Student: The target is a nuclear transport factor 2 family protein from Paludibacterium sp.: MARQINGAVKVARAYFEAMANKDVAGVLALAAEQVTCDSPAGSLSGVQAYRGFHEGFARMLEKLTLQALFGDEERAVIVYRADTLPVKGGYVTEHLTVRAGKIVADQFIYDAAPYAAYLAALPQR

The starting design is a 65-residue minibinder: MSEEERERILDEAMEYLIEKIKEGDFEEVEAYLRELKRRFEEAGDEAGVGAVIFLFMFFFAAANR

Modelled complex:
């Protein structure tokens, strides 16, 4: 099954390389049709929504720098820095769940204020 | 539902959102994104919904700088 040696790590590496090269088609080739993605900004389901998300990311992306990649046969965690047009050096973590060589779940974790924290930071005038 | 129309709508959204961030109108940014997501949902445009979720991530990160 999954070639038993770090199958999800191999998928995650290919996924990161596709993302870093703005190769959205390559990302989607690694995703299951019913892939889910969760983030502090919201959740999406299905490969077409995942495409839209990644097309948006590729549009703003300048450079990705890999920090760490760990995992086993079914799950992988990628930590990277993302340089985007307005924000440089933001850290992003993705927890990927892989089945039969395809990403079925992608948990997107990044250092961004939630909505309530954002409002609390506004001037009280 | 065409890819061209979606891209035009998202380009217009980018221009509006950048201006509202410069003006400090963050409540308008959130309201605009929620309405845009609703429009794509009603049209059945799943790629559009995904793109709006990315914009939420992108603009809230920028707004917190």

Where do they meet?

Tutor: Binder helix 3 lies against a largely hydrophobic surface that includes target L44, F53, F57, M60, F108, Y110 and Y115. Binder helix 1 adds salt bridges to target R51 and R59. Every structure here, and every gain, loss or tie, is a computational estimate rather than a measurement.

Student: Binder F60, in helix 3, rests on target Y115. What's F60L likely to do to binding?

Tutor: Likely nothing, so the starting design remains the current lead. Leucine makes no lasting contact, which suggests the ring's contribution is dispensable.

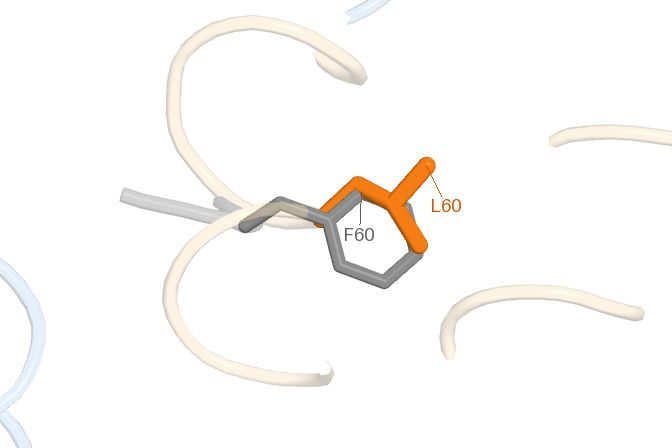
F60L, with the old side chain gray and the new one orange; target residues, blue in other close-ups, are too distant to appear. In every panel, a dashed line is a polar contact in that particular model; the text counts only contacts that most of the models share.

Student: Binder E3, in helix 1, forms a salt bridge with target R51. Does E3A reduce affinity?

Tutor: Yes, predicted affinity decreases. Alanine loses the contact and the binder shifts position, so the charge pair probably helps anchor this end of the helix.

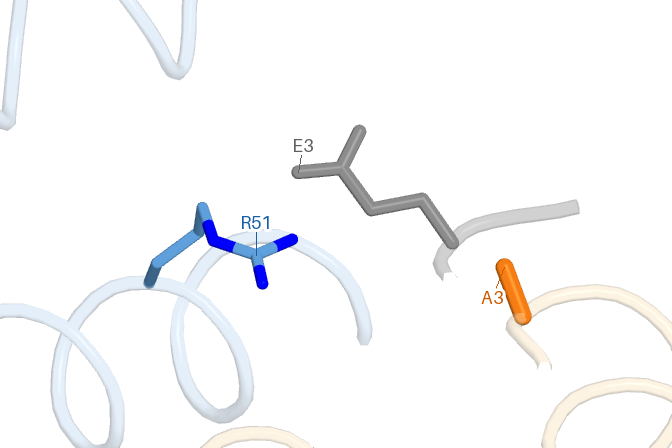
E3A beside target R51.

Student: In binder helix 3, M57 nestles against target F53, F108 and Y110, while A63 has no regular partner. Might the M57I+A63V variant be expected to bind more poorly?

Tutor: Yes, far poorer binding is expected, and the binder can't be placed reliably. Branched isoleucine may lack methionine's flexible reach among those rings, though either edit could be responsible.

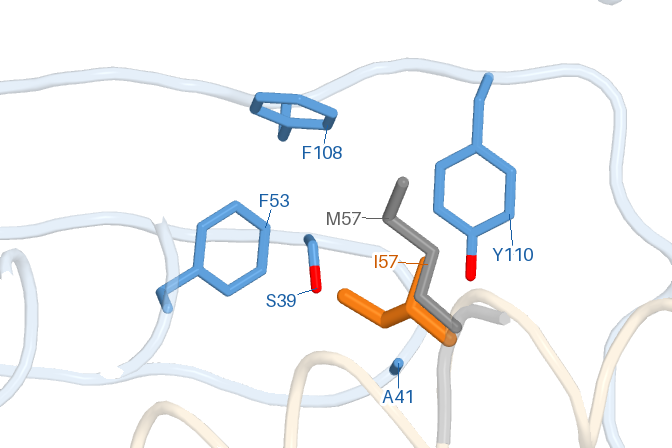
M57I, overlaid on the earlier pose, with target F53, F108 and Y110.

Student: Binder R6, in helix 1, sits near the similarly charged target R51, and binder F56, in helix 3, grazes target A41. What consequence does R6H+F56Y have?

Tutor: Modelled binding becomes weaker, with no trustworthy arrangement to inspect. Easing charge repulsion sounds helpful, but the effects of histidine and the added hydroxyl can't be separated.

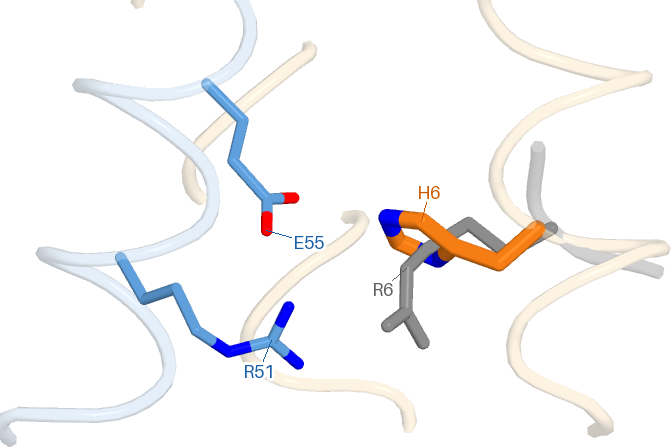
R6H near target R51 and E55.

Student: In binder helix 3, I53 lies against target G42, L44 and F53, and binder A61 brushes target A112. Would I53N+A61V be preferred over the current lead?

Tutor: No, the current lead is predicted to bind far better, and the variant's placement is uncertain. Burying polar asparagine against leucine and phenylalanine is a plausible cost, although that edit isn't isolated.

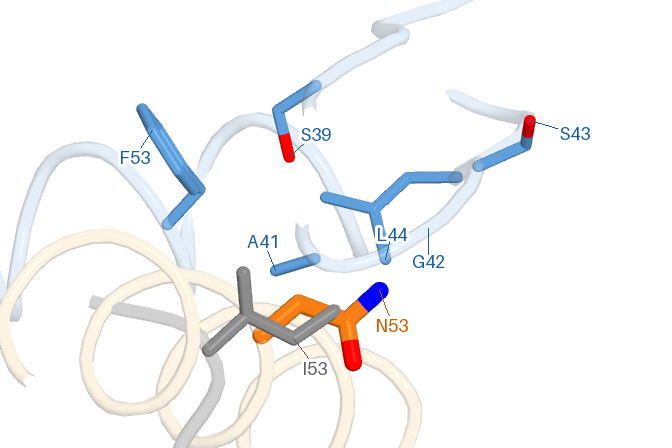
I53N with target G42, L44 and F53.

Student: Binder F26, in helix 2, has no consistent contact, and N64, in helix 3, just reaches target A113. Weaker or stronger with F26Y+N64R?

Tutor: Neither, by prediction, so the current lead stays. Neither new side chain engages the target consistently, which may be why the added hydroxyl and charge matter little.

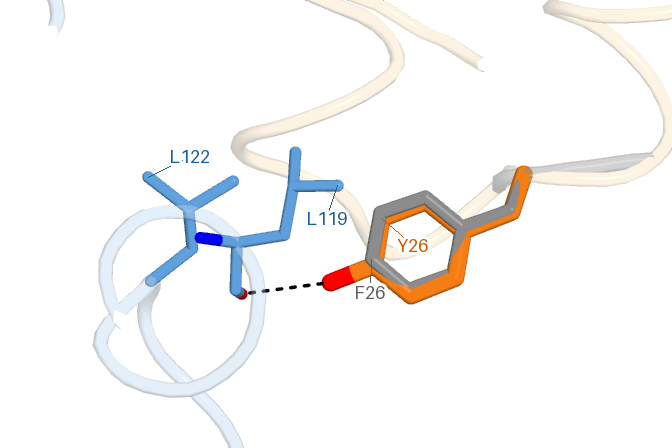
F26Y with target L119 and L122.

Student: Binder G50, in helix 3, skims target L44, A49, G52 and F53, while binder F60 leans on target Y115. What's G50S+F60V likely to do to binding?

Tutor: Likely diminish it greatly, leaving no dependable pose. Since leucine is tolerated at position 60, suspicion falls on serine crowding a close approach that glycine allows. Valine, a poorer helix former, could also contribute.

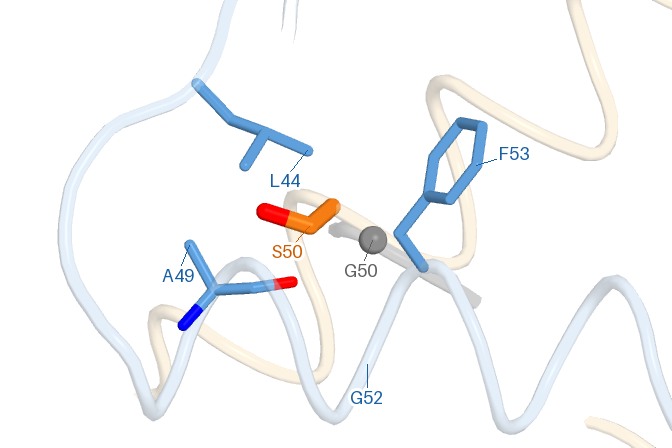
G50S facing target L44, A49, G52 and F53.

Student: Binder F58, in helix 3, contacts target M60 and P86. Binder I18, in helix 1, and A63 lack steady partners. Does I18L+F58Y+A63L reduce affinity?

Tutor: No, computed affinity increases, and this becomes the current lead. Y58 keeps those contacts, adds target T84, V87 and Y115, and hydrogen-bonds to the backbone of target L85 and V87. Binder L18 grazes target P86, binder L63 stays unengaged, and binder F60 gains target P40 and A41. Tyrosine plausibly suits a hydrophobic pocket edged with polar groups, but the credit belongs to the combination.

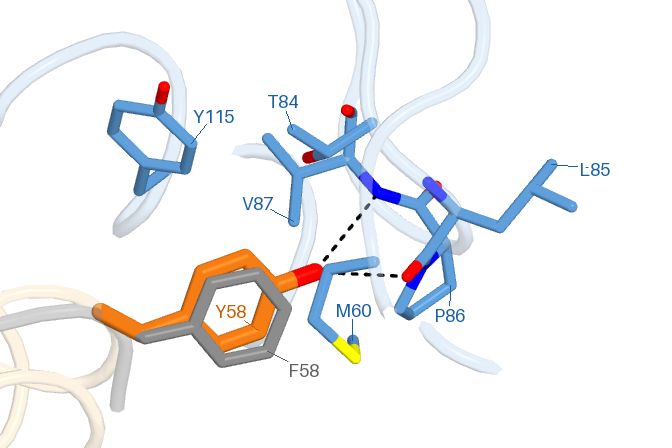
F58Y among target M60, T84, L85, P86, V87 and Y115.

Student: Binder F56 has only a glancing contact with target A41. Might F56E be expected to bind more poorly?

Tutor: No; it is expected to bind better, and becomes the current lead. Glutamate also just brushes target A41, while binder F60 loses target P40. The contacts don't explain the gain; perhaps a charged group suits a partly exposed position.

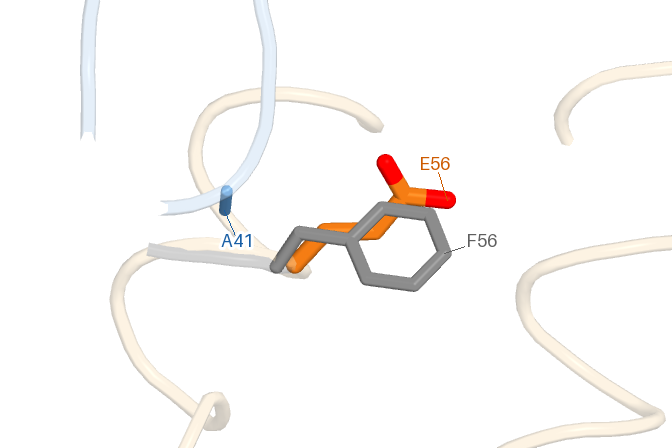
F56E beside target A41.

Student: Binder M14, in helix 1, meets target M60, and binder A61 now rests on target A116. What consequence does M14T+A61V have?

Tutor: Predicted binding becomes stronger, and both edits join the current lead. T14 retains target M60, which binder L18 now contacts too. V61 reaches target Y115, A116 and L119. Valine may fill that hydrophobic patch more fully, though threonine's share is unknown. This also points toward I53N as the earlier problem in I53N+A61V.

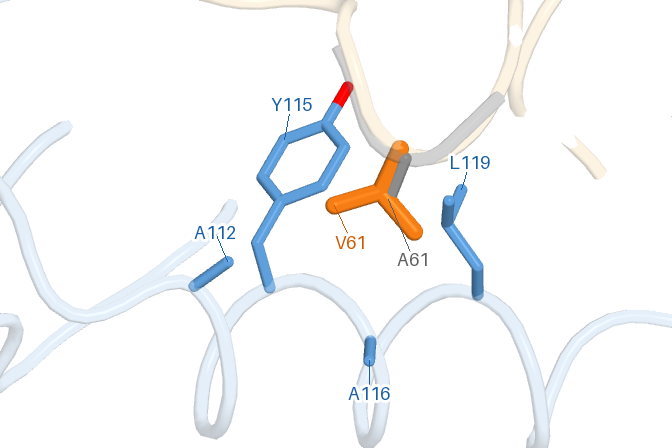
A61V with target A112, Y115, A116 and L119.

Student: Binder loop residue D25 lightly contacts target R125, and the binder's terminal R65 has no stable partner. Would D25R+R65G be preferred over the current lead?

Tutor: No, the current lead binds far better in the predictions. Neither new residue holds a contact, binder L18 loses target M60, and binder M57 loses target P40. Repulsion from target R125, or glycine loosening the helix end, might be responsible.

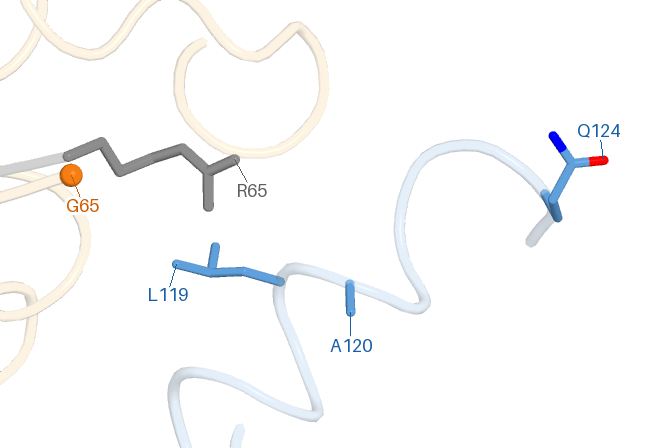
R65G with target L119, A120 and Q124.

Student: Binder E7, in helix 1, lies near another negative charge, target E55. Weaker or stronger with E7F?

Tutor: Weaker, as modelled. The ring settles against target E55 and R59, and binder R6 gains a salt bridge to target E55. Those gains don't explain the decline, though a hydrophobic ring may be ill suited to such charged surroundings.

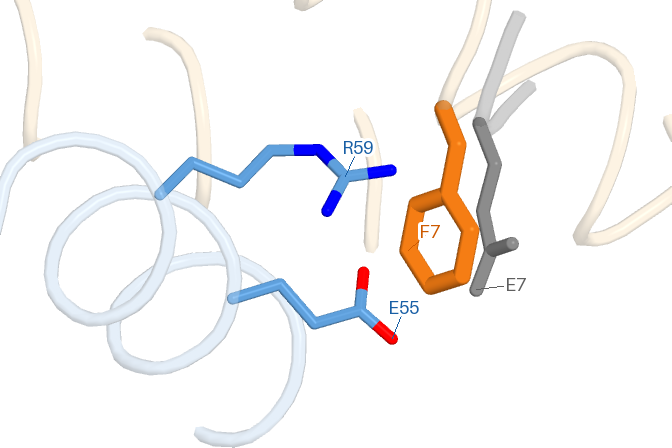
E7F beside target E55 and R59.

Student: Binder K22, in helix 1, skims target Y118, L122 and P123. Binder I53 contacts target L44 and F53, and binder A62, in helix 3, meets target L119. What's K22R+I53V+A62P likely to do?

Tutor: Diminish predicted binding sharply. R22 and V53 keep the same partners, but P62 loses its contact. Binder V61 loses target A116 and L119, and binder M57 loses target P40, although binder I21 picks up target L119. Proline distorting helix 3 is the likeliest reading.

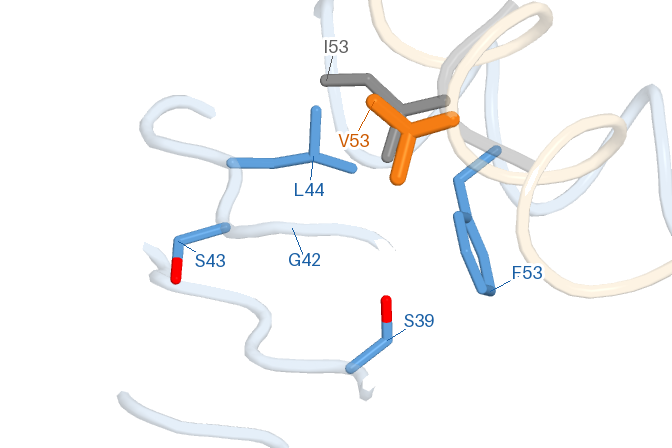
I53V with target G42, L44 and F53.

Student: In binder helix 1, D11 forms a salt bridge with target R59, and binder E23 grazes target R125. Binder A47, in helix 3, brushes target Q48, A49 and G52. Does D11N+E23A+A47S reduce affinity?

Tutor: Yes, computed affinity decreases. N11 only hydrogen-bonds to target R59, binder A23 loses contact, and S47 adds faint contacts with target R51 and E55. Binder M57 again loses target P40. Removing acids near target arginines may be the cost.

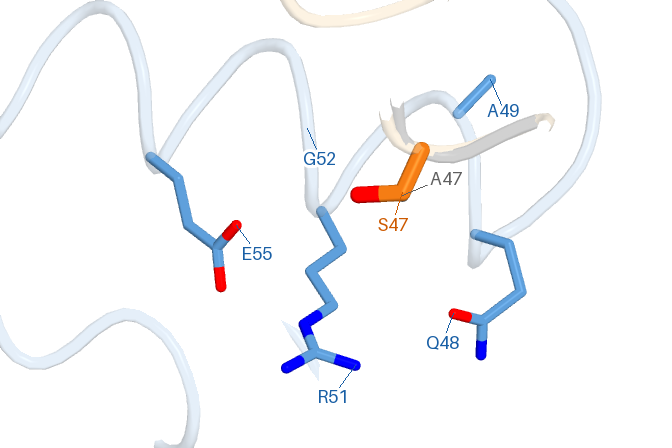
A47S near target Q48, A49, R51, G52 and E55.

Student: Binder E7 neighbours target E55, binder I53 meets target L44 and F53, and binder F60 now rests on target P40. Might E7Q+I53A+F60L be expected to bind more poorly?

Tutor: No; similar binding is expected, so the current lead stays. Q7 hydrogen-bonds to target E55 and R59, binder A53 keeps both partners, and L60 only skims target P40 and Y110. Position 53 apparently tolerates a smaller nonpolar residue, unless glutamine is offsetting a loss.

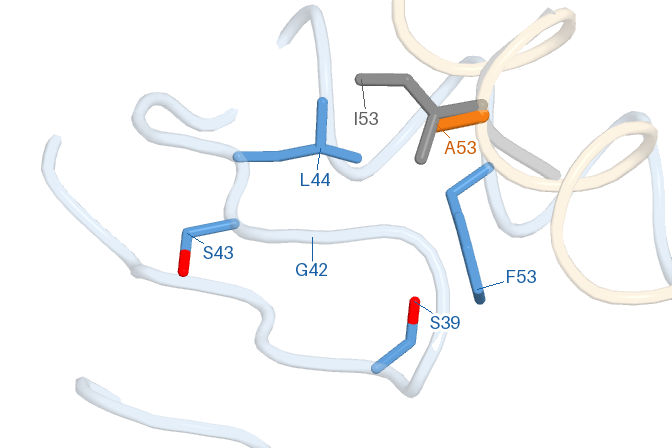
I53A with target G42, L44 and F53.

Student: Binder R6 still sits near positively charged target R51. What consequence does R6Y have?

Tutor: Predicted binding becomes much weaker. Tyrosine lies against target E55 and hydrogen-bonds to it, while binder E3 is no longer near that acid. These changes look favorable, so the contacts leave the drop unexplained.

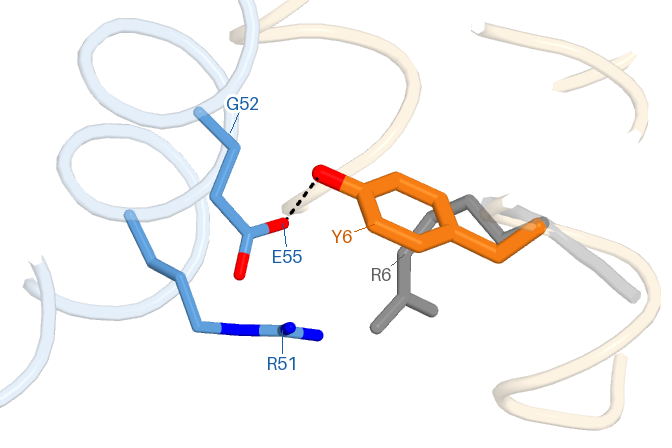
R6Y with target R51, G52 and E55.

Student: Binder I21, in helix 1, brushes target Y115, Y118, L119 and L122, and binder G50 skims the patch around target F53. Binder Y58 contacts target M60, T84, P86 and Y115, now hydrogen-bonding to T84. Would I21A+G50A+Y58L be preferred over the current lead?

Tutor: No, the current lead is predicted to bind far better, and no reliable complex emerges for the variant. Losing tyrosine's ring and hydroxyl, crowding position 50 and shrinking position 21 could each contribute.

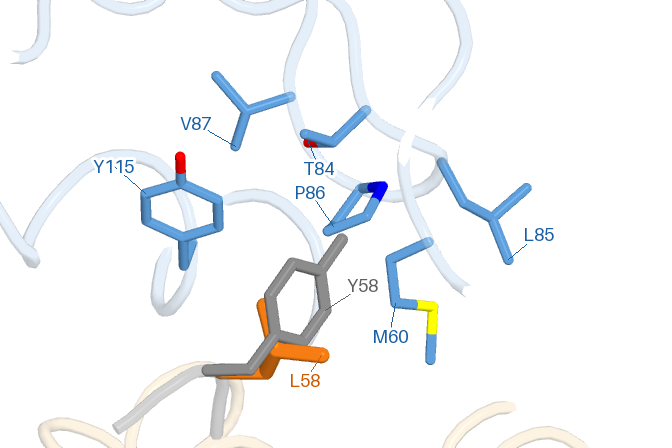
Y58L among target M60, T84, P86 and Y115.

Student: Binder L10, in helix 1, only just reaches target R59. Weaker or stronger with L10Q?

Tutor: Much weaker, by prediction. Glutamine contacts target R59 more fully, and binder R6 pairs with target E55. However, binder L18, F26 and M57 lose target M60, L119 and P40, respectively. Leucine may support the helix packing that positions those residues.

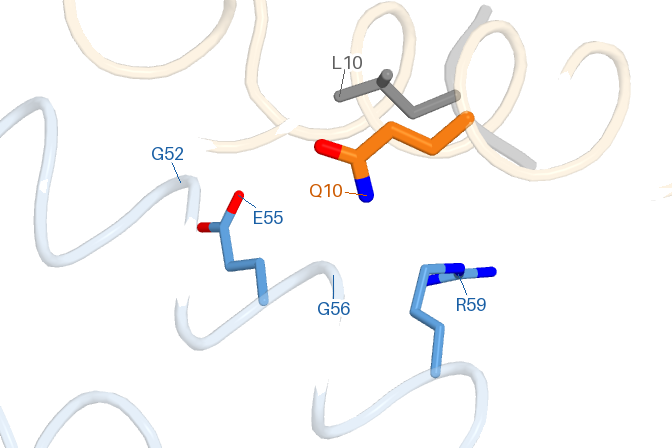
L10Q near target G52, E55, G56 and R59.

Student: Which design comes out best overall?

Tutor: The one carrying M14T+I18L+F56E+F58Y+A61V+A63L, predicted to bind far better than the start, with a confidently modelled interface: MSEEERERILDEATEYLLEKIKEGDFEEVEAYLRELKRRFEEAGDEAGVGAVIFLEMYFFVALNR

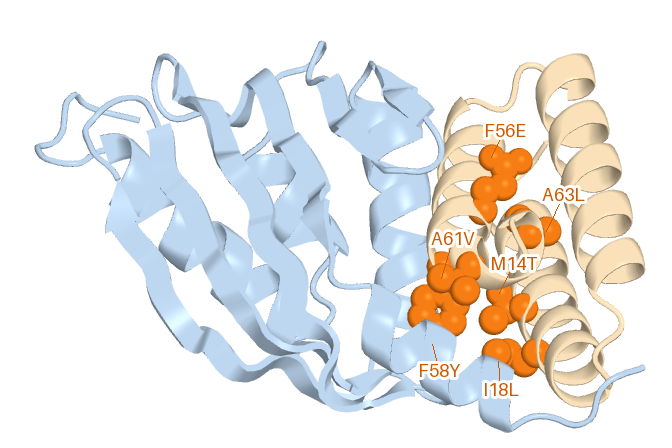
The whole final complex, with the target pale blue, the binder pale orange and side chains that differ from the start as orange spheres.

Student: So what does this target want from a binder?

Tutor: The predictions favor an unbroken helix 3 with a hydrophobic face. That means aromatic F54 against target F53, G56, F57 and M60, although no variant tests it, and flexible binder M57 reaching target F53, F108 and Y110. They favor tyrosine at binder position 58, offering a ring and a hydrogen bond near target T84 and P86, and compact nonpolar residues at binder positions 61 and 62 against target L119. Binder position 53 seems to need nonpolar character more than bulk, 56 does better with glutamate than phenylalanine, and 60 accepts leucine.

On helix 1, they favor acidic E3 and D11 opposite target R51 and R59, with binder T14 and L18 against target M60. Binder R6 and L10 are worth keeping despite their modest contacts. The predictions argue against aromatic residues at binder positions 6 and 7. With less certainty, because the evidence comes from combined edits, they also discourage anything larger than glycine at 50, a polar residue at 53 and proline at 62.